The starting design was an antibody Fv directed at the EIIB type-2 domain of the fructose-specific PTS EIIB'BC component from Vibrio cholerae serotype O1.

Target sequence: MKIAIVTACPSGVANSIIAAGLLQQASKTLGWEAYIECHSTVIAGHTLSEEEINKADLVILAANGKIDMQRFVGKKVYQSPITACTSDPVGYLKQAAE

Starting design: VH: QVQLQQSGPRLVRPSQTLSLTCAISGDSITSSNILWNWIRQSPSRGLEWLGYTYYSGRWNNDYAVSVKSRITVNPDTSRNQFTLQLNSVTPEDTALYYCARLDIYRGLGYWGQGTLVTVSS VL: QSALTQPASVSGSPGQSITISCTGTSSDELSSYAISWYQQHPDKAPKVLLYYVIFRDSGVSSRFSGSKSGNTASLTISGLQAEDQADYHCSSYGDGLQTVFGGGTKLTVL

Computed backbone of the complex, before any changes:
């Protein structure tokens, strides 16, 4: 399964990176391929390319605040607060894929 | 396979500058999402993070407050290596020094072999 | 001086399970989920065992497992073996992506 992941948290310095790390590791546990766009003030993050979005079977938005949805039109999108993925990131991804 | 190879002097006199080099093979010093760290270890303080350098559109650095006035970490892209420079050393800087590769999505998975630096007259 | 607290030592007999704790506080809401664990044998560099609380590095035995309750992460070693005798360190992120280490725990196998 191919997934595109966006993490963002305007109130925390490292929260988007931590969520991205949890979801990256959970994706590897499931044998899924993950493309990650992590919004961080510390490190300039990768922005998902049009190709990565088109390849993805599912788009995960684990984010606080508003995310521009235009580039995800026509995609299956699972959206949640950033904290939803923390306690059981593998279970979170499985639920998103249902 | 990523490997980190350290070099530099093992004895430094007080008030001089400690300089160590970490050469990288199997990865690029400009790799995305990677921070290149210096860490030291002593019996009294355990593992102590000192600082890092990383490339993200430009070179970025951060340093531990305890050494911030004396430390510089410099990348060298042409040699694919990075250096630690610690000025005005005292015997309290005697420690085992490591370079290490931090992957932000994983952790400190690759460490240099360590260099025991003694600061003594 | 570490922001993460570990016991100074732990001991166990071969075949037993032991647990090493790592407790800290952080300004970032998710920072307690960034806990990593390292094993260090004498005269060797630390080797990562777990990252992000529960995720085992490639090639690490399933005898090593991680958990978290509140601000306390735990490393559990089941089926204790003589080669598990080592120092164990936890780490997390401090400000930004700075690494903060615990004080370390010496594990003795009796």
């Amino acid at each position: 399964m191919k997934i595109a992941i966006v993490t963002a948290c305007p109130s925390g310095v490292a929260n988007s990176i931590i969520a991205a790390g949890l979801l990256q590791q959970a994706s590897k546990t499931l044998g899924w391929e993950a493309y990650i766009e992590c919004h961080s003030t510390v490190i300039a993050g990768h922005t998902l390319s049009e190709e990565e979005i088109n390849k993805a079977d599912l788009v995960i938005l684990a984010a606080n605040g508003k995310i521009d949805m235009q580039r995800f039109v026509g995609k299956k999108v699972y959206q949640s607060p950033i904290t939803a993925c923390t306690s059981d990131p593998v279970g979170y991804l499985k639920q998103a894929a249902e | 396979q990523v490997q980190l190879q350290q070099s530099g002097p093992r004895l430094v006199r007080p008030s001089q500058t400690l300089s160590l080099t970490c050469a990288i093979s199997g990865d690029s010093i400009t790799s995305s999402n990677i921070l290149w760290n210096w860490i030291r270890q002593s019996p009294s303080r355990g593992l102590e993070w000192l600082g890092y350098t990383y490339y993200s559109g430009r070179w970025n650095n951060d340093y531990a407050v305890s050494v911030k006035s004396r430390i510089t970490v410099n990348p060298d892209t042409s040699r694919n290596q990075f250096t630690l420079q610690l000025n005005s050393v005292t015997p309290e800087d005697t420690a085992l020094y490591y370079c290490a590769r931090l992957d932000i999505y994983r952790g400190l998975g690759y460490w240099g072999q360590g260099t025991l630096v003694t600061v003594s007259s | 001086q570490s922001a993460l607290t570990q016991p100074a030592s732990v001991s166990g007999s071969p075949g037993q399970s032991i647990t090493i704790s790592c407790t800290g506080t952080s300004s970032d809401e998710l920072s307690s989920y960034a806990i990593s664990w390292y094993q260090q044998h004498p005269d060797k560099a630390p080797k990562v065992l777990l990252y992000y609380v529960i995720f085992r590095d490639s090639g690490v035995s399933s005898r090593f497992s991680g958990s978290k309750s509140g601000n306390t992460a735990s490393l559990t070693i089941s089926g204790l073996q003589a080669e598990d005798q080592a120092d164990y360190h936890c780490s997390s992120y401090g400000d930004g992506l700075q690494t903060v280490f615990g004080g370390g725990t010496k594990l003795t196998v009796l």

All structures and effects described here were predicted computationally, and none was tested in the laboratory. Numbering is sequential along each chain. Binder residues are marked heavy or light, and unmarked residues are the target's.

The light chain covered a helical surface, with light L30, light A34, light Y52 and light Y93 gathered around I18. Heavy Y105 lay against A20, G21, Q24 and I36, while CDR-H2 met the V42–A44 loop. Each variant was made from the best design so far, called the template.

## Variant 1: light Y33I

Checked in silico, light Y33I looked like a downgrade. The CDR-L1 tyrosine had rested on L22 and T86, and isoleucine kept both while adding I18. Contacts around Q25 rearranged, with heavy Y105 losing its backbone hydrogen bond, but the mixed gains and losses offered no clear explanation.

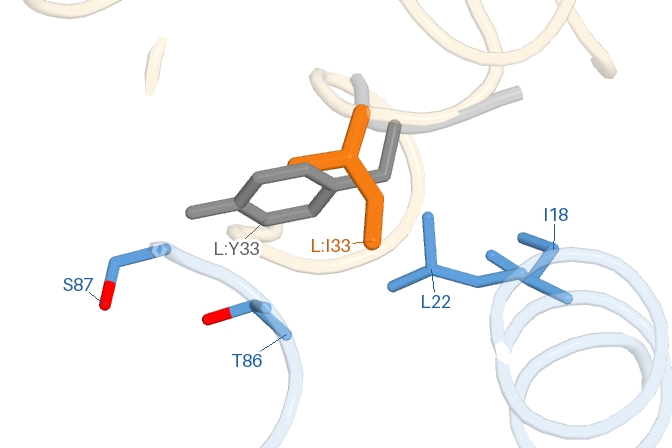
Light Y33I beside I18, L22, T86 and S87, with the old side chain gray, the new one orange and target residues blue. Dashes in these pictures mark polar contacts in a single prediction; only those that persist from model to model count as bonds in the text.

## Variant 2: light L30G

Predicted binding after light L30G was worse than that of the template. The CDR-L1 leucine had packed against N15, I18 and T86, with a backbone hydrogen bond to N15. Glycine only grazed N15 and I18, suggesting that this site needed a side chain to fill it.

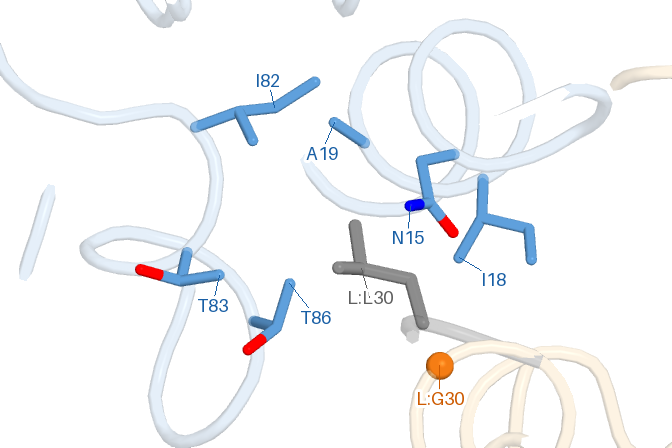
Light L30G with N15, I18 and T86 among the surrounding residues.

## Variant 3: heavy N33E

Heavy N33E probably made no difference to modelled binding. In CDR-H1, asparagine had brushed I43, and glutamate made similarly faint contact with G45 and H46. The position appeared too peripheral for the added charge to matter.

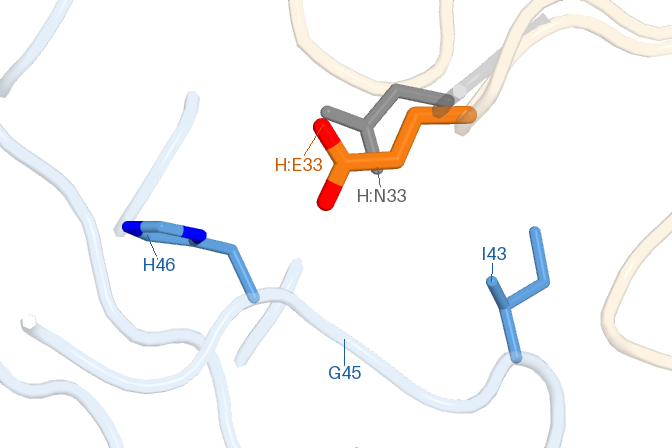
Heavy N33E near I43, G45 and H46.

## Variant 4: heavy Y54W

In silico, heavy Y54W looked neutral. The CDR-H2 tyrosine had leaned on I43 and hydrogen-bonded to the V42 backbone. Tryptophan lay against both residues, perhaps offsetting the loss of that bond and of another between heavy S56 and the A44 backbone.

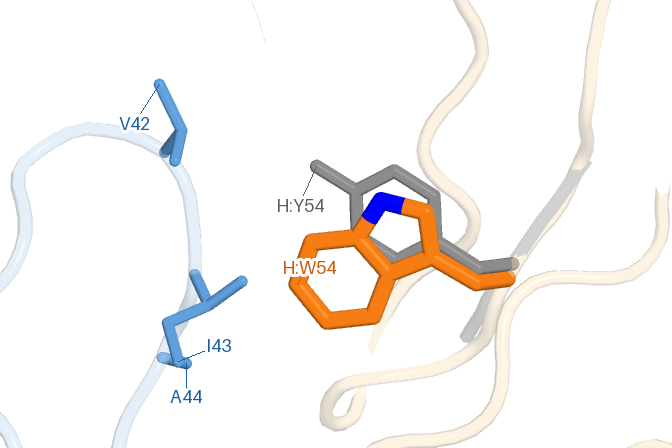
Heavy Y54W beside V42, I43 and A44.

## Variant 5: light L30I

Computed binding after light L30I was slightly better than the template's, and the mutation was carried forward. Isoleucine gave up the backbone hydrogen bond to N15 but retained packing against N15, I18 and T86 and also reached I82 and T83. Branching closer to the backbone may have fitted this space between helices more snugly.

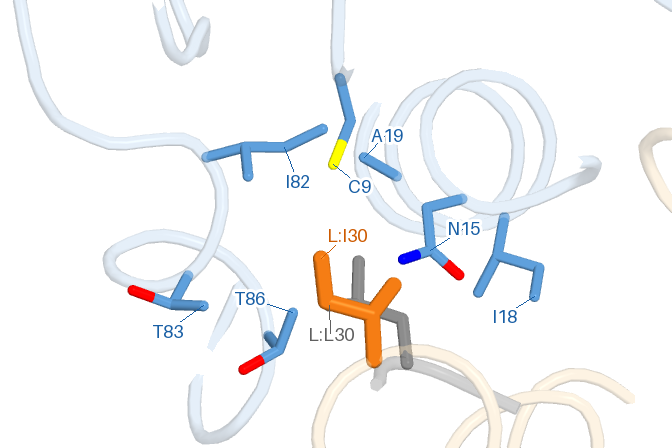
Light L30I amid residues including N15, I18, I82, T83 and T86.

## Variant 6: light I30A

Light I30A was predicted to impair binding severely. Alanine lost I82, T83 and T86 and merely skimmed V13, A14, N15 and I18. As with glycine, the likely cause was too little hydrophobic bulk to span the site.

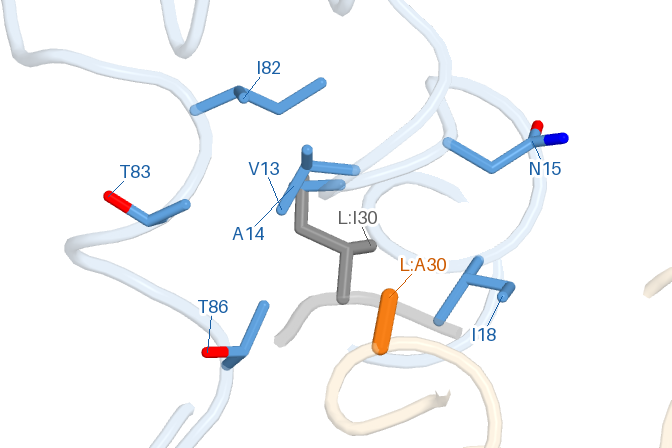
Light I30A with nearby residues including N15, I18, I82, T83 and T86.

## Variant 7: heavy Y54F

When modelled, heavy Y54F looked like neither a gain nor a loss. Phenylalanine stayed against I43 but lost both the packing and the hydrogen bond to V42. Together with the tryptophan result, this suggested that an aromatic ring sufficed without the hydroxyl.

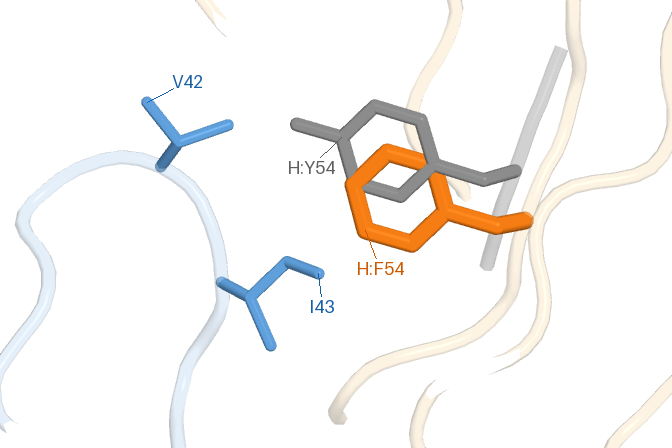
Heavy Y54F beside V42 and I43.

## Variant 8: light G96W

Expected binding after light G96W fell below that of the template. The CDR-L3 glycine had scarcely met V13, A14 and V42, whereas tryptophan pressed against V13 and V42, and its neighbours gained contacts with A14. However, heavy Y54 lost V42 and heavy I104 lost I43, so the large ring may have disturbed the heavy chain's fit on that loop.

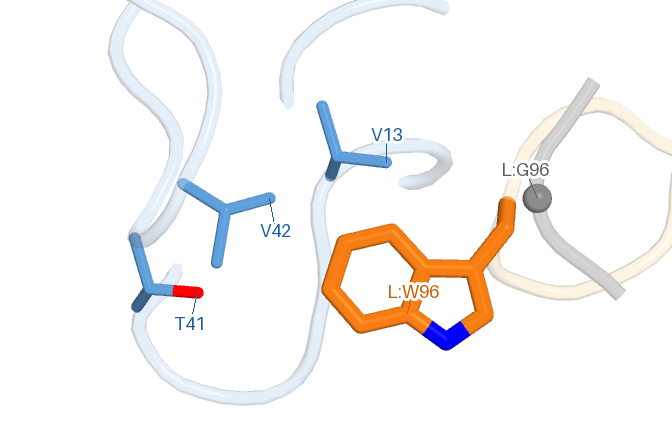
Light G96W near V13, T41 and V42.

## Variant 9: heavy Y105T/light I30S/light Y51T

Heavy Y105T/light I30S/light Y51T probably weakened binding, according to the prediction. Heavy T105 kept Q24 and the backbone hydrogen bond to Q25 but no longer covered A20 and G21. Light S30 traded its packing for a hydrogen bond to N15, and the framework residue light T51 still hydrogen-bonded to Q25 without lying against it. Lost nonpolar contact was a plausible cause, although no single mutation could be blamed.

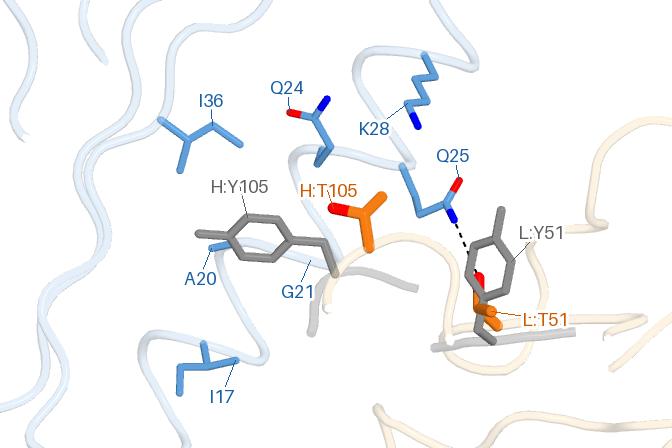
Heavy Y105T and light Y51T with residues including A20, G21, Q24 and Q25.

## Variant 10: light E29V

Evaluated computationally, light E29V looked like a step down. The CDR-L1 glutamate had only lightly touched T83 and T86, and valine made no lasting contact. Neighbouring light I30 lost I82, and light F55 lost P89. A shift in the loop was possible, but the mutated residue's own contacts explained little.

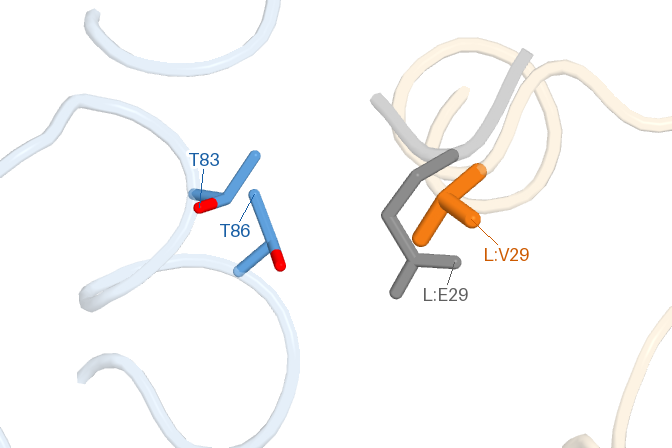
Light E29V near T83 and T86.

## Variant 11: heavy R106E

Predicted binding after heavy R106E was better than that of the template, which this variant replaced. The CDR-H3 arginine had placed a positive charge near K28, whereas glutamate formed a salt bridge with that lysine. Turning repulsion into attraction apparently outweighed the loss of the hydrogen bond from light Y51 to Q25 and of the contact between heavy I104 and I43.

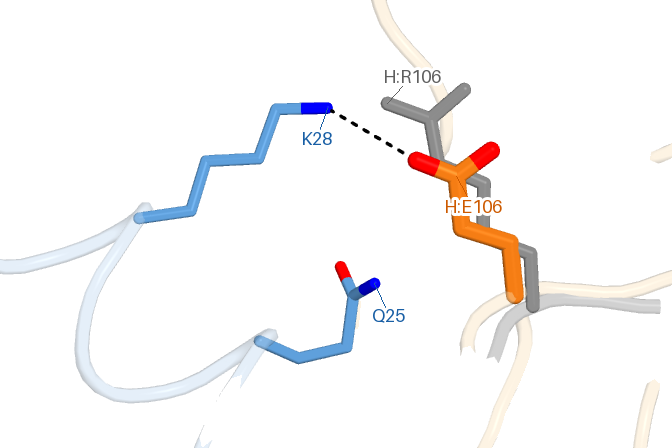
Heavy R106E beside Q25 and K28.

## Variant 12: heavy Y54F

On the updated template, heavy Y54F probably left computed binding unchanged. The ring again remained on I43 without the hydrogen bond to V42, reinforcing the inference that this bond was dispensable. The template kept its tyrosine.

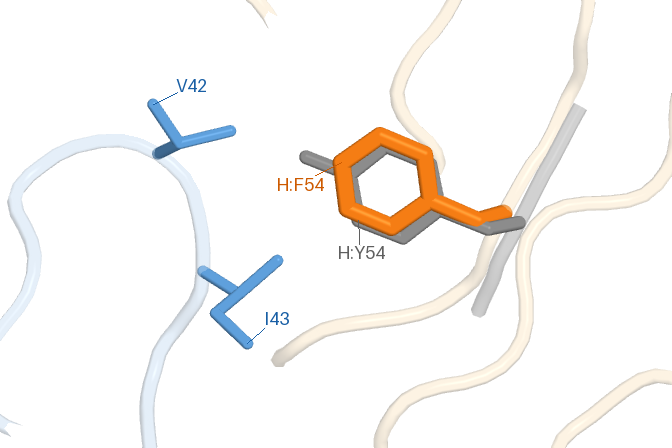
Heavy Y54F with V42 and I43.

## Variant 13: light Y93F

Checked in silico, light Y93F looked like a large downgrade. Either ring at this CDR-L3 position packed against I18. Elsewhere, light D28 lost a hydrogen bond to N15 and heavy Y105 lost I36, while other contacts formed. These changes did not readily explain so large a penalty for removing a hydroxyl.

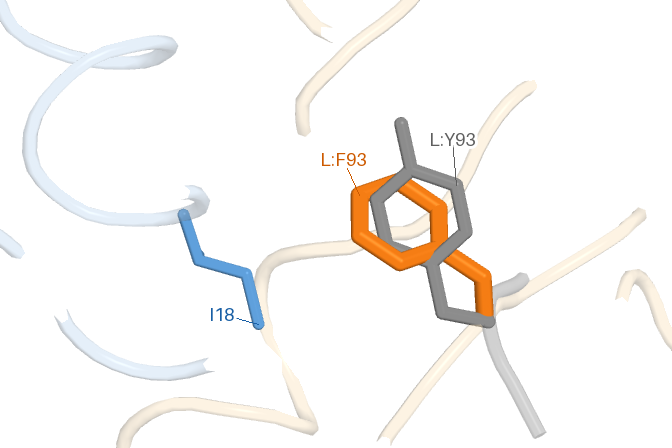
Light Y93F beside I18.

## Variant 14: heavy I34V/light S32L/light Y93F

Modelled binding after heavy I34V/light S32L/light Y93F was slightly better than the template's, and all three mutations were kept. Neither heavy position 34 nor light position 32 made sustained target contact before or after, and light F93 stayed on I18. Because light Y93F alone had fared so poorly, one or both partners presumably compensated, though the contacts did not show how.

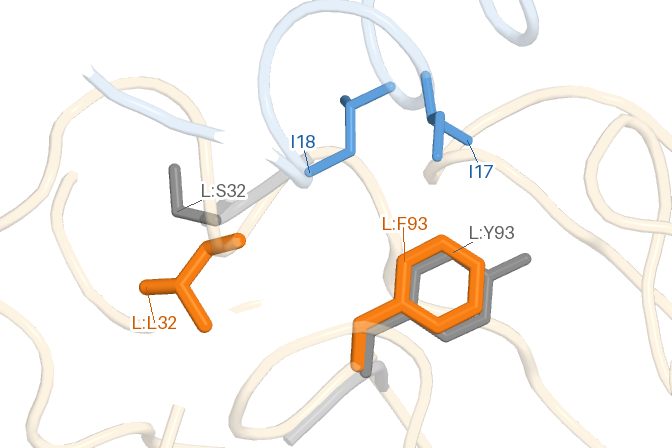
Light Y93F and light S32L with I17 and I18.

## The final design and the target's preferences

Variant 14 was the best overall and was predicted to bind far better than the starting design. It carried heavy I34V/R106E and light L30I/S32L/Y93F.

Final design: VH: QVQLQQSGPRLVRPSQTLSLTCAISGDSITSSNVLWNWIRQSPSRGLEWLGYTYYSGRWNNDYAVSVKSRITVNPDTSRNQFTLQLNSVTPEDTALYYCARLDIYEGLGYWGQGTLVTVSS VL: QSALTQPASVSGSPGQSITISCTGTSSDEISLYAISWYQQHPDKAPKVLLYYVIFRDSGVSSRFSGSKSGNTASLTISGLQAEDQADYHCSSFGDGLQTVFGGGTKLTVL

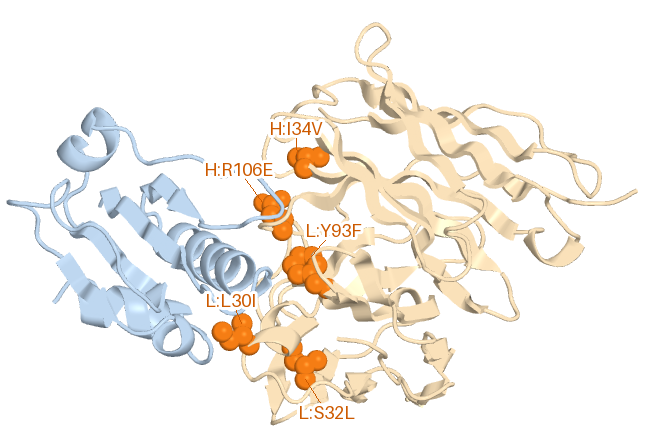
The whole final complex, with the target pale blue, the binder pale orange and side chains that differ from the start as orange spheres.

The predictions favored broad nonpolar coverage of the target's helices. Light I30, light A34, light Y52 and light F93 surrounded I18, heavy Y105 covered A20 to Q24, and light F55 met Q25, A26 and P89. Light position 30 needed a substantial aliphatic side chain, with isoleucine slightly ahead of leucine. Tyrosine was preferred to isoleucine at light position 33, over L22 and T86, and an acid was preferred at heavy position 106, opposite K28. Against I43, heavy position 54 accepted tyrosine, phenylalanine or tryptophan.

The predictions argued against small residues at light position 30, a positive charge beside K28, tryptophan at light position 96 and valine at light position 29. Phenylalanine at light position 93 was tolerated only alongside its two accompanying mutations.